The binder covers a mostly helical patch on a nucleotide modification associated domain-containing protein from Gottschalkiaceae. Hydrophobic side chains lie there among glutamates, next to a short loop carrying a tyrosine. The binder is a nanobody, numbered sequentially along its chain rather than by an antibody scheme. All structures and effects on binding here are computed, and none has been measured.

Target sequence: MIEFVEDSEEADNVYVDNNYTYVDNDKIRLHEGICKSLNHMYRAKNADYGDSFTKVREEYPNVVLIHLMEKIERLKTIDKNMTTKVDESREDTLKDIANYCIMELVEMQMENK

Starting nanobody: EVQLVESGGGLVQPGGSLRLSCAASGSTIRPDVSAWYRQAPGKGRELVAGITSSGSTLYADSVKGRFTISRDNAKNTLYLQMNSLRPEDTAVYYCAFLASPEGSDDRILYWGQGTLVTVSS

Folding the sequences together gives this model.
Amino acid sequence: MIEFVEDSEEADNVYVDNNYTYVDNDKIRLHEGICKSLNHMYRAKNADYGDSFTKVREEYPNVVLIHLMEKIERLKTIDKNMTTKVDESREDTLKDIANYCIMELVEMQMENK
Amino acid sequence: EVQLVESGGGLVQPGGSLRLSCAASGSTIRPDVSAWYRQAPGKGRELVAGITSSGSTLYADSVKGRFTISRDNAKNTLYLQMNSLRPEDTAVYYCAFLASPEGSDDRILYWGQGTLVTVSS
């Protein structure tokens, strides 16, 4: 078991170990939960994310940049309209960005197999 | 079915200019992102430039300052102004539109057949 250290006013749970420090806090648990949620989204849309992304990527390298351009533009639009729109649209857009990045990483790892 | 058609390619001397155009046939789609790719002989395709519906742009380092991507929303036409052309710009140029078909949440990349640009002295 690795002990973690509380090292800032914002850290909730911190443990101390000899020459090595880990931070155990709610952020670690939230990060893991979000990653599981992203994987769930990917599984539910596997036909849309998997084969089609791979096929397009083979013909158009760096197509992930085109998708990210669209998502970043959407974030800018949402942020300009924050006084009139819900945070859930922003969260969905961030999750889409994260999954495009993960999908590209998956493709890179498949190429190394 | 949506088809993208490129035009404006040709033979040009180094230092010259060309303007490429891309239009969708029979299309009512309005792309969220439009882009130009190119494929030089014996190489894979590479992204050259992209433009969002609000006008934000991205360029490959190799073309910055020489190429300008633009879009005429009224004509639903994408352009690439290519200035100070070099032999290494010789390639088939392809346009691409990232858009959602009507009634779908999914983004689809539409692409054309390409137009040949040859830069040679």

At the outset, the binder's framework residues Y37, R45 and W111 gather around target Y60, while its L47 meets target L65 and I66. Its CDR loops lie along the helix from target I66 to E73. Each round makes substitutions in the template, the best design so far.

## Round 1

What does G50A+D106T do to the starting design?

It is expected to make little difference, so the template stays. In CDR2, alanine's methyl group rests against target M69, which glycine only grazed. In CDR3, T106 brushes target Y49, where aspartate had no lasting contact. Binder Y37 also gains a hydrogen bond to the backbone of target P61, but these additions bring no clear benefit.

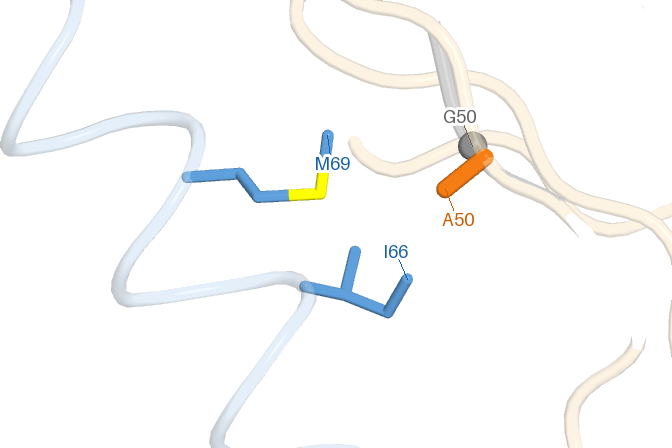
G50A near target I66 and M69, with the old side chain gray, the new one orange and target residues blue. These views use one predicted model apiece and draw its polar contacts as dashes; only those that persist from model to model count as bonds in the text.

## Round 2

How does G50S+S56Y+D106E fare?

This trio is expected to hurt greatly, and no reliable binding pose emerges. Binder G50 and S56, both in CDR2, sat at the fringe of target M69. A hydroxyl at 50 or a bulky ring at 56 may fit poorly there, though neither can be separated from D106E.

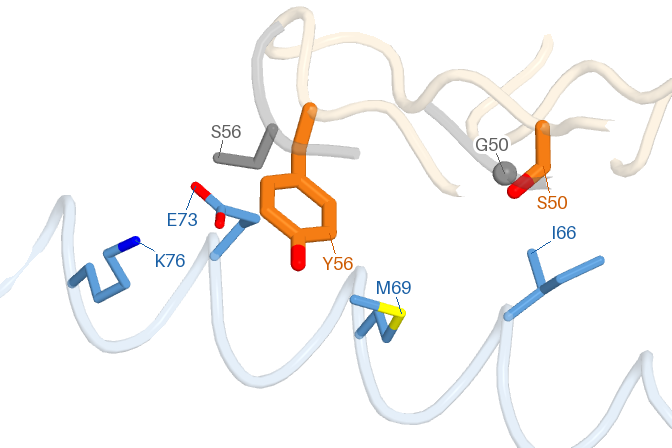
S56Y and G50S with target I66, M69, E73 and K76.

## Round 3

What follows from V33M+S54E?

The pair is expected to hurt, leaving the binder's placement uncertain. V33 in CDR1 nestled against target I66, M69 and E70, and methionine is longer and more flexible. S54E replaces a hydrogen bond partner of target E73 with a negative charge, which could repel it.

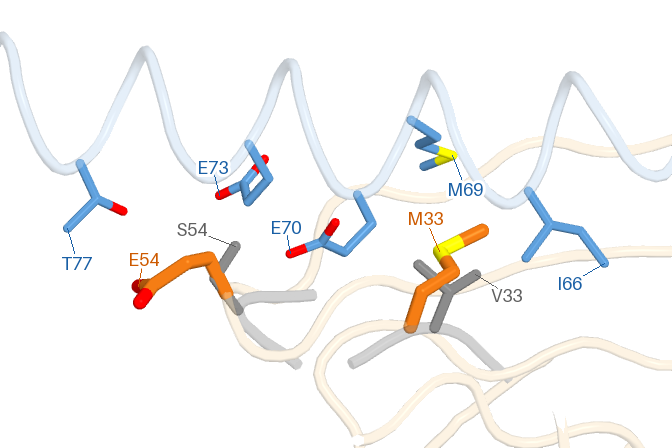
V33M and S54E with target I66, M69, E70, E73 and T77.

## Round 4

What is the effect of T52Y+L109R?

It is expected to hurt badly, with no dependable pose. Binder T52 both touched target M69 and hydrogen bonded to E73, a dual role that tyrosine may be too long to fill. In CDR3, arginine puts a charge where leucine lay against target Y60.

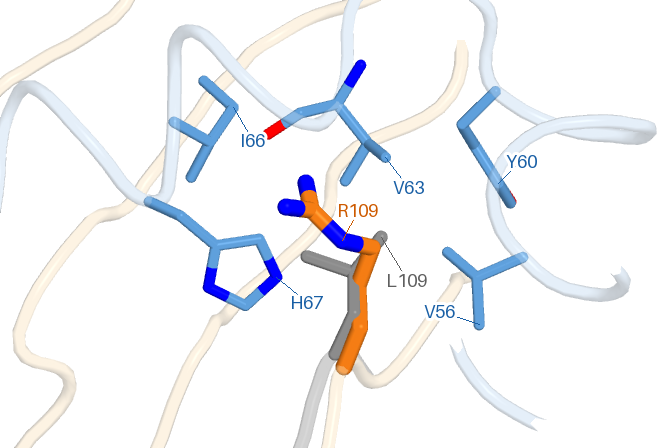
L109R overlaid on the template's pose, with target V56, Y60, V63, I66 and H67.

## Round 5

Where does G50N+L58Y+L98F lead?

Together they are expected to hurt severely, and the complex cannot be modelled with confidence. Binder L58 leaned on target M69, and L98 in CDR3 on target I66, H67 and E70. All three side chains grow, so crowding against the helix is plausible.

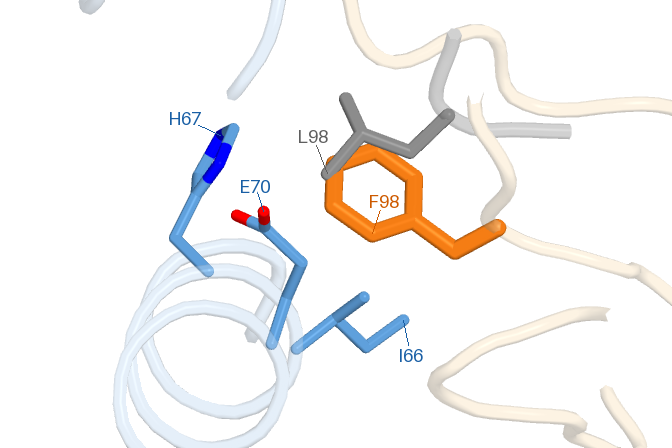
L98F with target I66, H67 and E70.

## Round 6

How about D32Y+V33A+G50S?

This set is expected to hurt a great deal and yields no trustworthy pose. Tyrosine removes a negative charge from CDR1 beside target E70, but alanine trims the valine that reached target I66, M69 and E70. Lost packing may matter, as may serine at binder position 50.

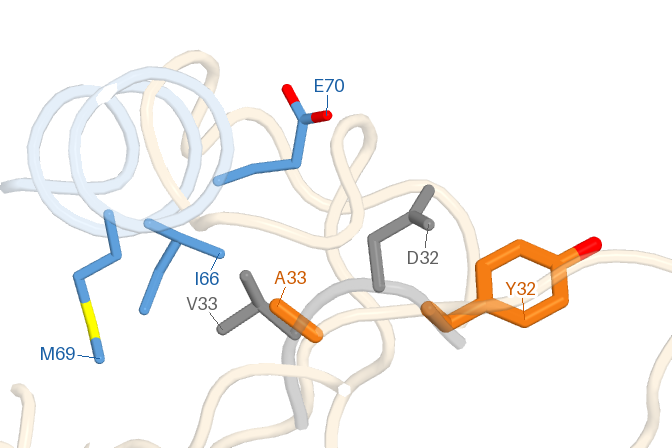
V33A and D32Y overlaid on the template's pose, with target I66, M69 and E70.

## Round 7

What happens with I51L+T52Y?

The changes are expected to hurt heavily, and the pose is unresolved. Binder I51 scarcely reached target M69, and leucine is a conservative replacement. Suspicion therefore falls on T52Y, shared with round 4, although it is never tested alone.

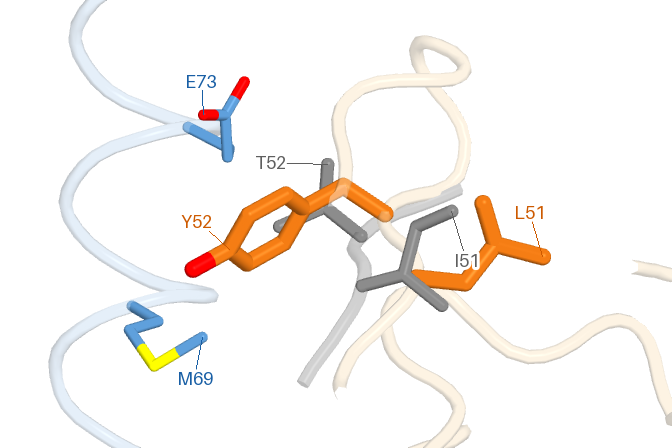
T52Y and I51L with target M69 and E73.

## Round 8

What does T52N+L98R bring?

It is expected to hurt sharply, with no convincing pose. Asparagine can hydrogen bond but lacks threonine's methyl group for packing near target M69. Arginine might in principle pair with target E70, yet it also brings charge to where leucine covered the hydrophobic target I66.

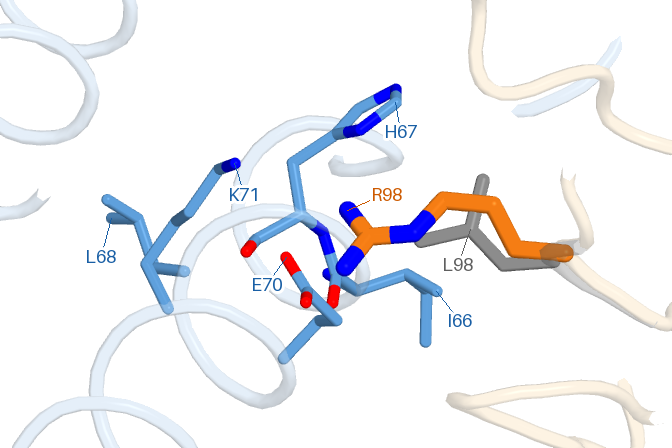
L98R overlaid on the template's pose, with target I66, H67, L68, E70 and K71.

## Round 9

How does the template respond to V33L+S56K?

These substitutions are expected to hurt markedly, leaving no credible placement. Leucine keeps binder position 33 hydrophobic but alters its shape against target I66, M69 and E70. Lysine at 56 could meet target E73, but the like-charged target K76 is also close.

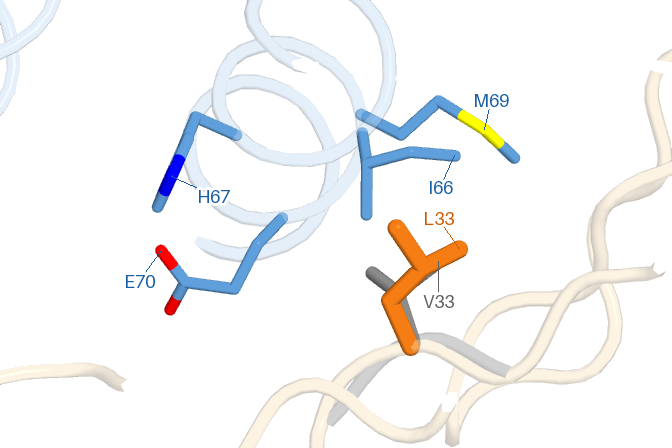
V33L overlaid on the template's pose, with target I66, H67, M69 and E70.

## Round 10

What comes of D32K+S56M?

The pair is expected to help and becomes the template. K32 still lies against target E70, without aspartate's like charge, though no salt bridge appears. M56 settles onto target M69 and I72, where serine had only glancing contacts. Binder Y37 also bonds to the backbone of target P61. Relieved repulsion and added hydrophobic packing could both contribute.

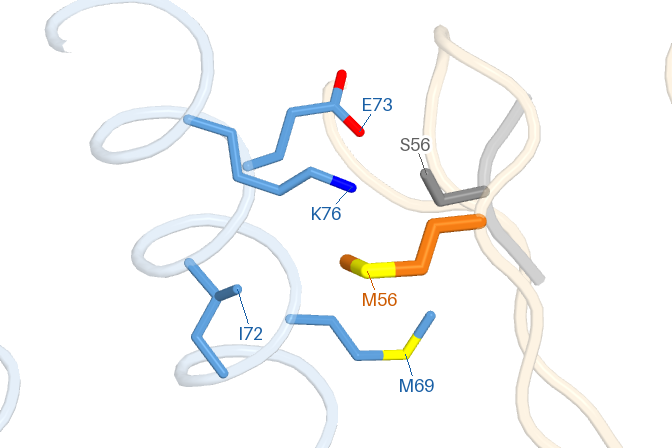
S56M with target M69, I72, E73 and K76.

## Round 11

What does V33W+M56K do?

It is expected to hurt greatly, and no reliable pose remains. Tryptophan is probably too large for valine's place against target I66, M69 and E70. Lysine, meanwhile, swaps methionine's nonpolar tip for a charge beside target M69 and I72.

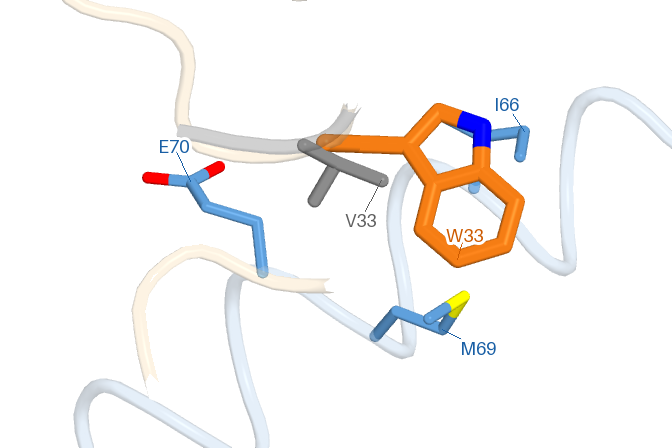
V33W overlaid on the template's pose, with target I66, M69 and E70.

## Round 12

How does G50Y+T52W+L109T turn out?

The combination is expected to hurt severely, without a dependable pose. Two large rings enter CDR2 near target M69 and may overcrowd it. In CDR3, threonine offers less hydrophobic surface than the leucine that touched target V56 and Y60.

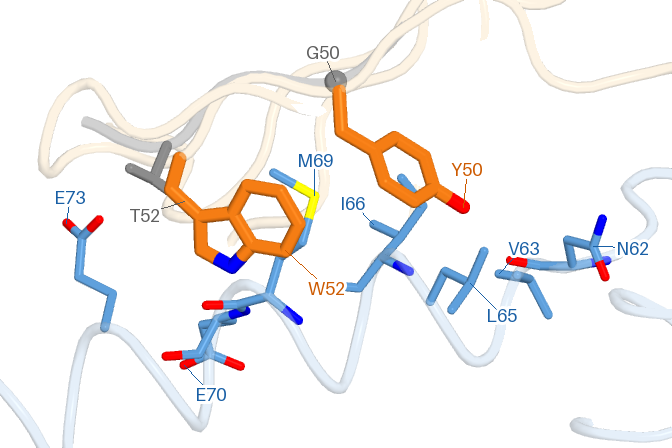
T52W and G50Y overlaid on the template's pose, with target N62, V63, L65, I66, M69, E70 and E73.

## Round 13

What results from S53A+S54G?

This pair is expected to help, and both substitutions are carried forward. Each CDR2 serine gives up a side-chain hydrogen bond to target E73: A53 merely grazes it, while G54 keeps the backbone bond. Binder Y37 loses its bond to target P61 too. The contacts do not explain the gain, though glycine might ease the loop's turn.

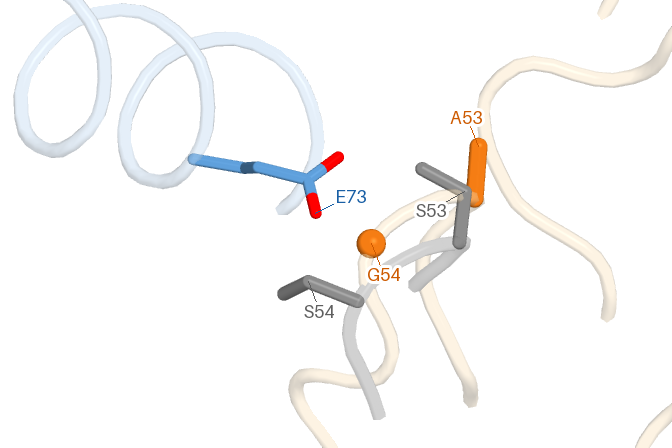
S54G and S53A with target E73.

## Round 14

What is the effect of K32Y+M56T+D106H?

It is expected to hurt. Y32 touches target E70 much as lysine did. T56 trades packing on target M69, I72 and E73 for hydrogen bonds to E73 and K76. H106 loses the packing and hydrogen bond that D106 makes with target Y49 in this template. Binder L109 also leaves target V56 and Y60, while binder Y37 regains target P61 and L98 gains contact with target E70.

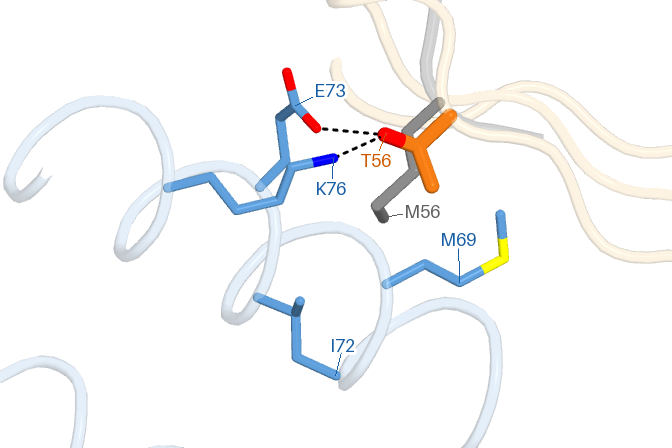
M56T with target M69, I72, E73 and K76.

## Round 15

How does A35Q+A53L+D106N fare?

All together are expected to hurt badly, and the pose becomes uncertain. The binder's two alanines only skimmed the target, A35 at I66 and A53 at E73, so longer side chains may lack room. Asparagine removes the charge from the aspartate bonded to target Y49. Any of the three could be responsible.

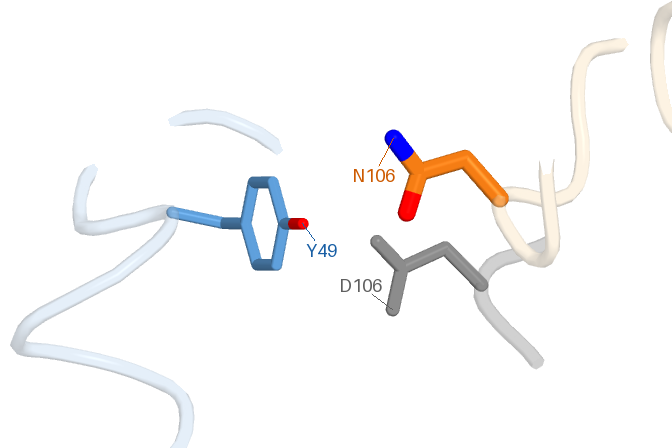
D106N with target Y49.

## Round 16

What happens with M56T+D106H?

The two are expected to hurt, so the loss in round 14 does not require K32Y. T56 again bonds to target E73 and K76, and H106 touches target D48 instead of Y49. Exposed hydrogen bonds may be poor compensation for methionine's packing, but losing target Y49 could also matter.

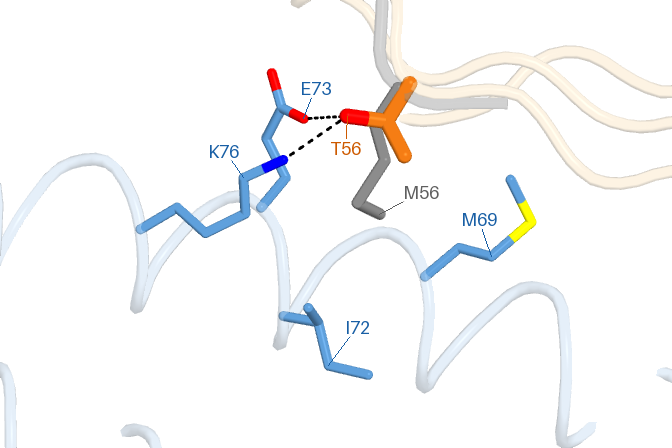
M56T with target M69, I72, E73 and K76.

## Round 17

Where does S34M+R107D+L109F lead?

The set is expected to help and becomes the template. F109 keeps leucine's contacts with target V56 and Y60 and extends to V63 and I66. D107 gives up a salt bridge to target E70 and sits near it as a like charge, though arginine's repulsion with target K71 disappears. Binder position 34 has no lasting target contact before or after. Binder R45 shifts a hydrogen bond from target Y60 to the backbone of E59. The ring's broader packing is the likeliest benefit, but it is not isolated.

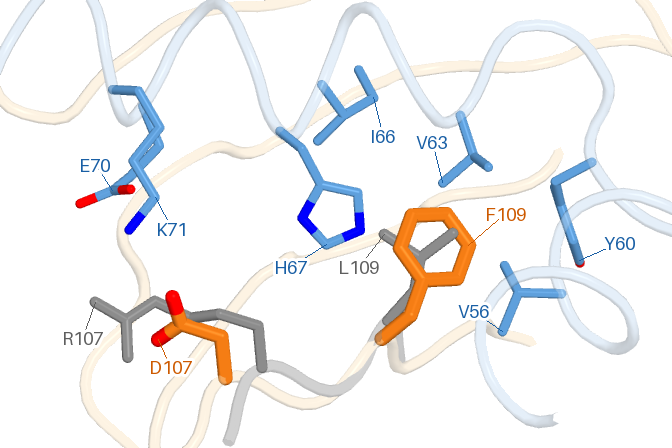
L109F and R107D with target V56, Y60, V63, I66, H67, E70 and K71.

## What the target favors

The best design carries D32K+S34M+S53A+S54G+S56M+R107D+L109F. It is predicted to bind far better than the starting nanobody, with moderate confidence in the modelled interface.

Final nanobody: EVQLVESGGGLVQPGGSLRLSCAASGSTIRPKVMAWYRQAPGKGRELVAGITAGGMTLYADSVKGRFTISRDNAKNTLYLQMNSLRPEDTAVYYCAFLASPEGSDDDIFYWGQGTLVTVSS

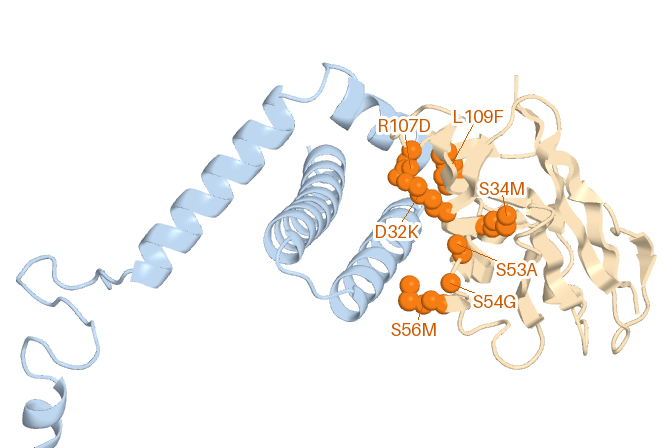
The whole final complex, with the target pale blue, the binder pale orange and side chains that differ from the start as orange spheres.

The predictions favor hydrophobic cover along the target's helix. Binder V33, L47, L58 and L98 cover the stretch around target I66 and M69, methionine at 56 reaches target I72, and phenylalanine at 109 spans target V56, Y60, V63 and I66. Framework Y37, R45 and W111 surround target Y60, with R45 forming a salt bridge to target E59.

Polar contacts appear more selective. Binder T52 and the backbone of G54 suffice for target E73. Near target E70, the favored design has lysine at 32 yet tolerates aspartate at 107, so charge matching alone is a weak guide.

The predictions argue against replacing binder V33, T52 or L98, going beyond alanine at 50, or placing lysine, threonine or tyrosine at 56. Every such variant fares worse, though always alongside other substitutions, so these are cautions rather than proven individual effects.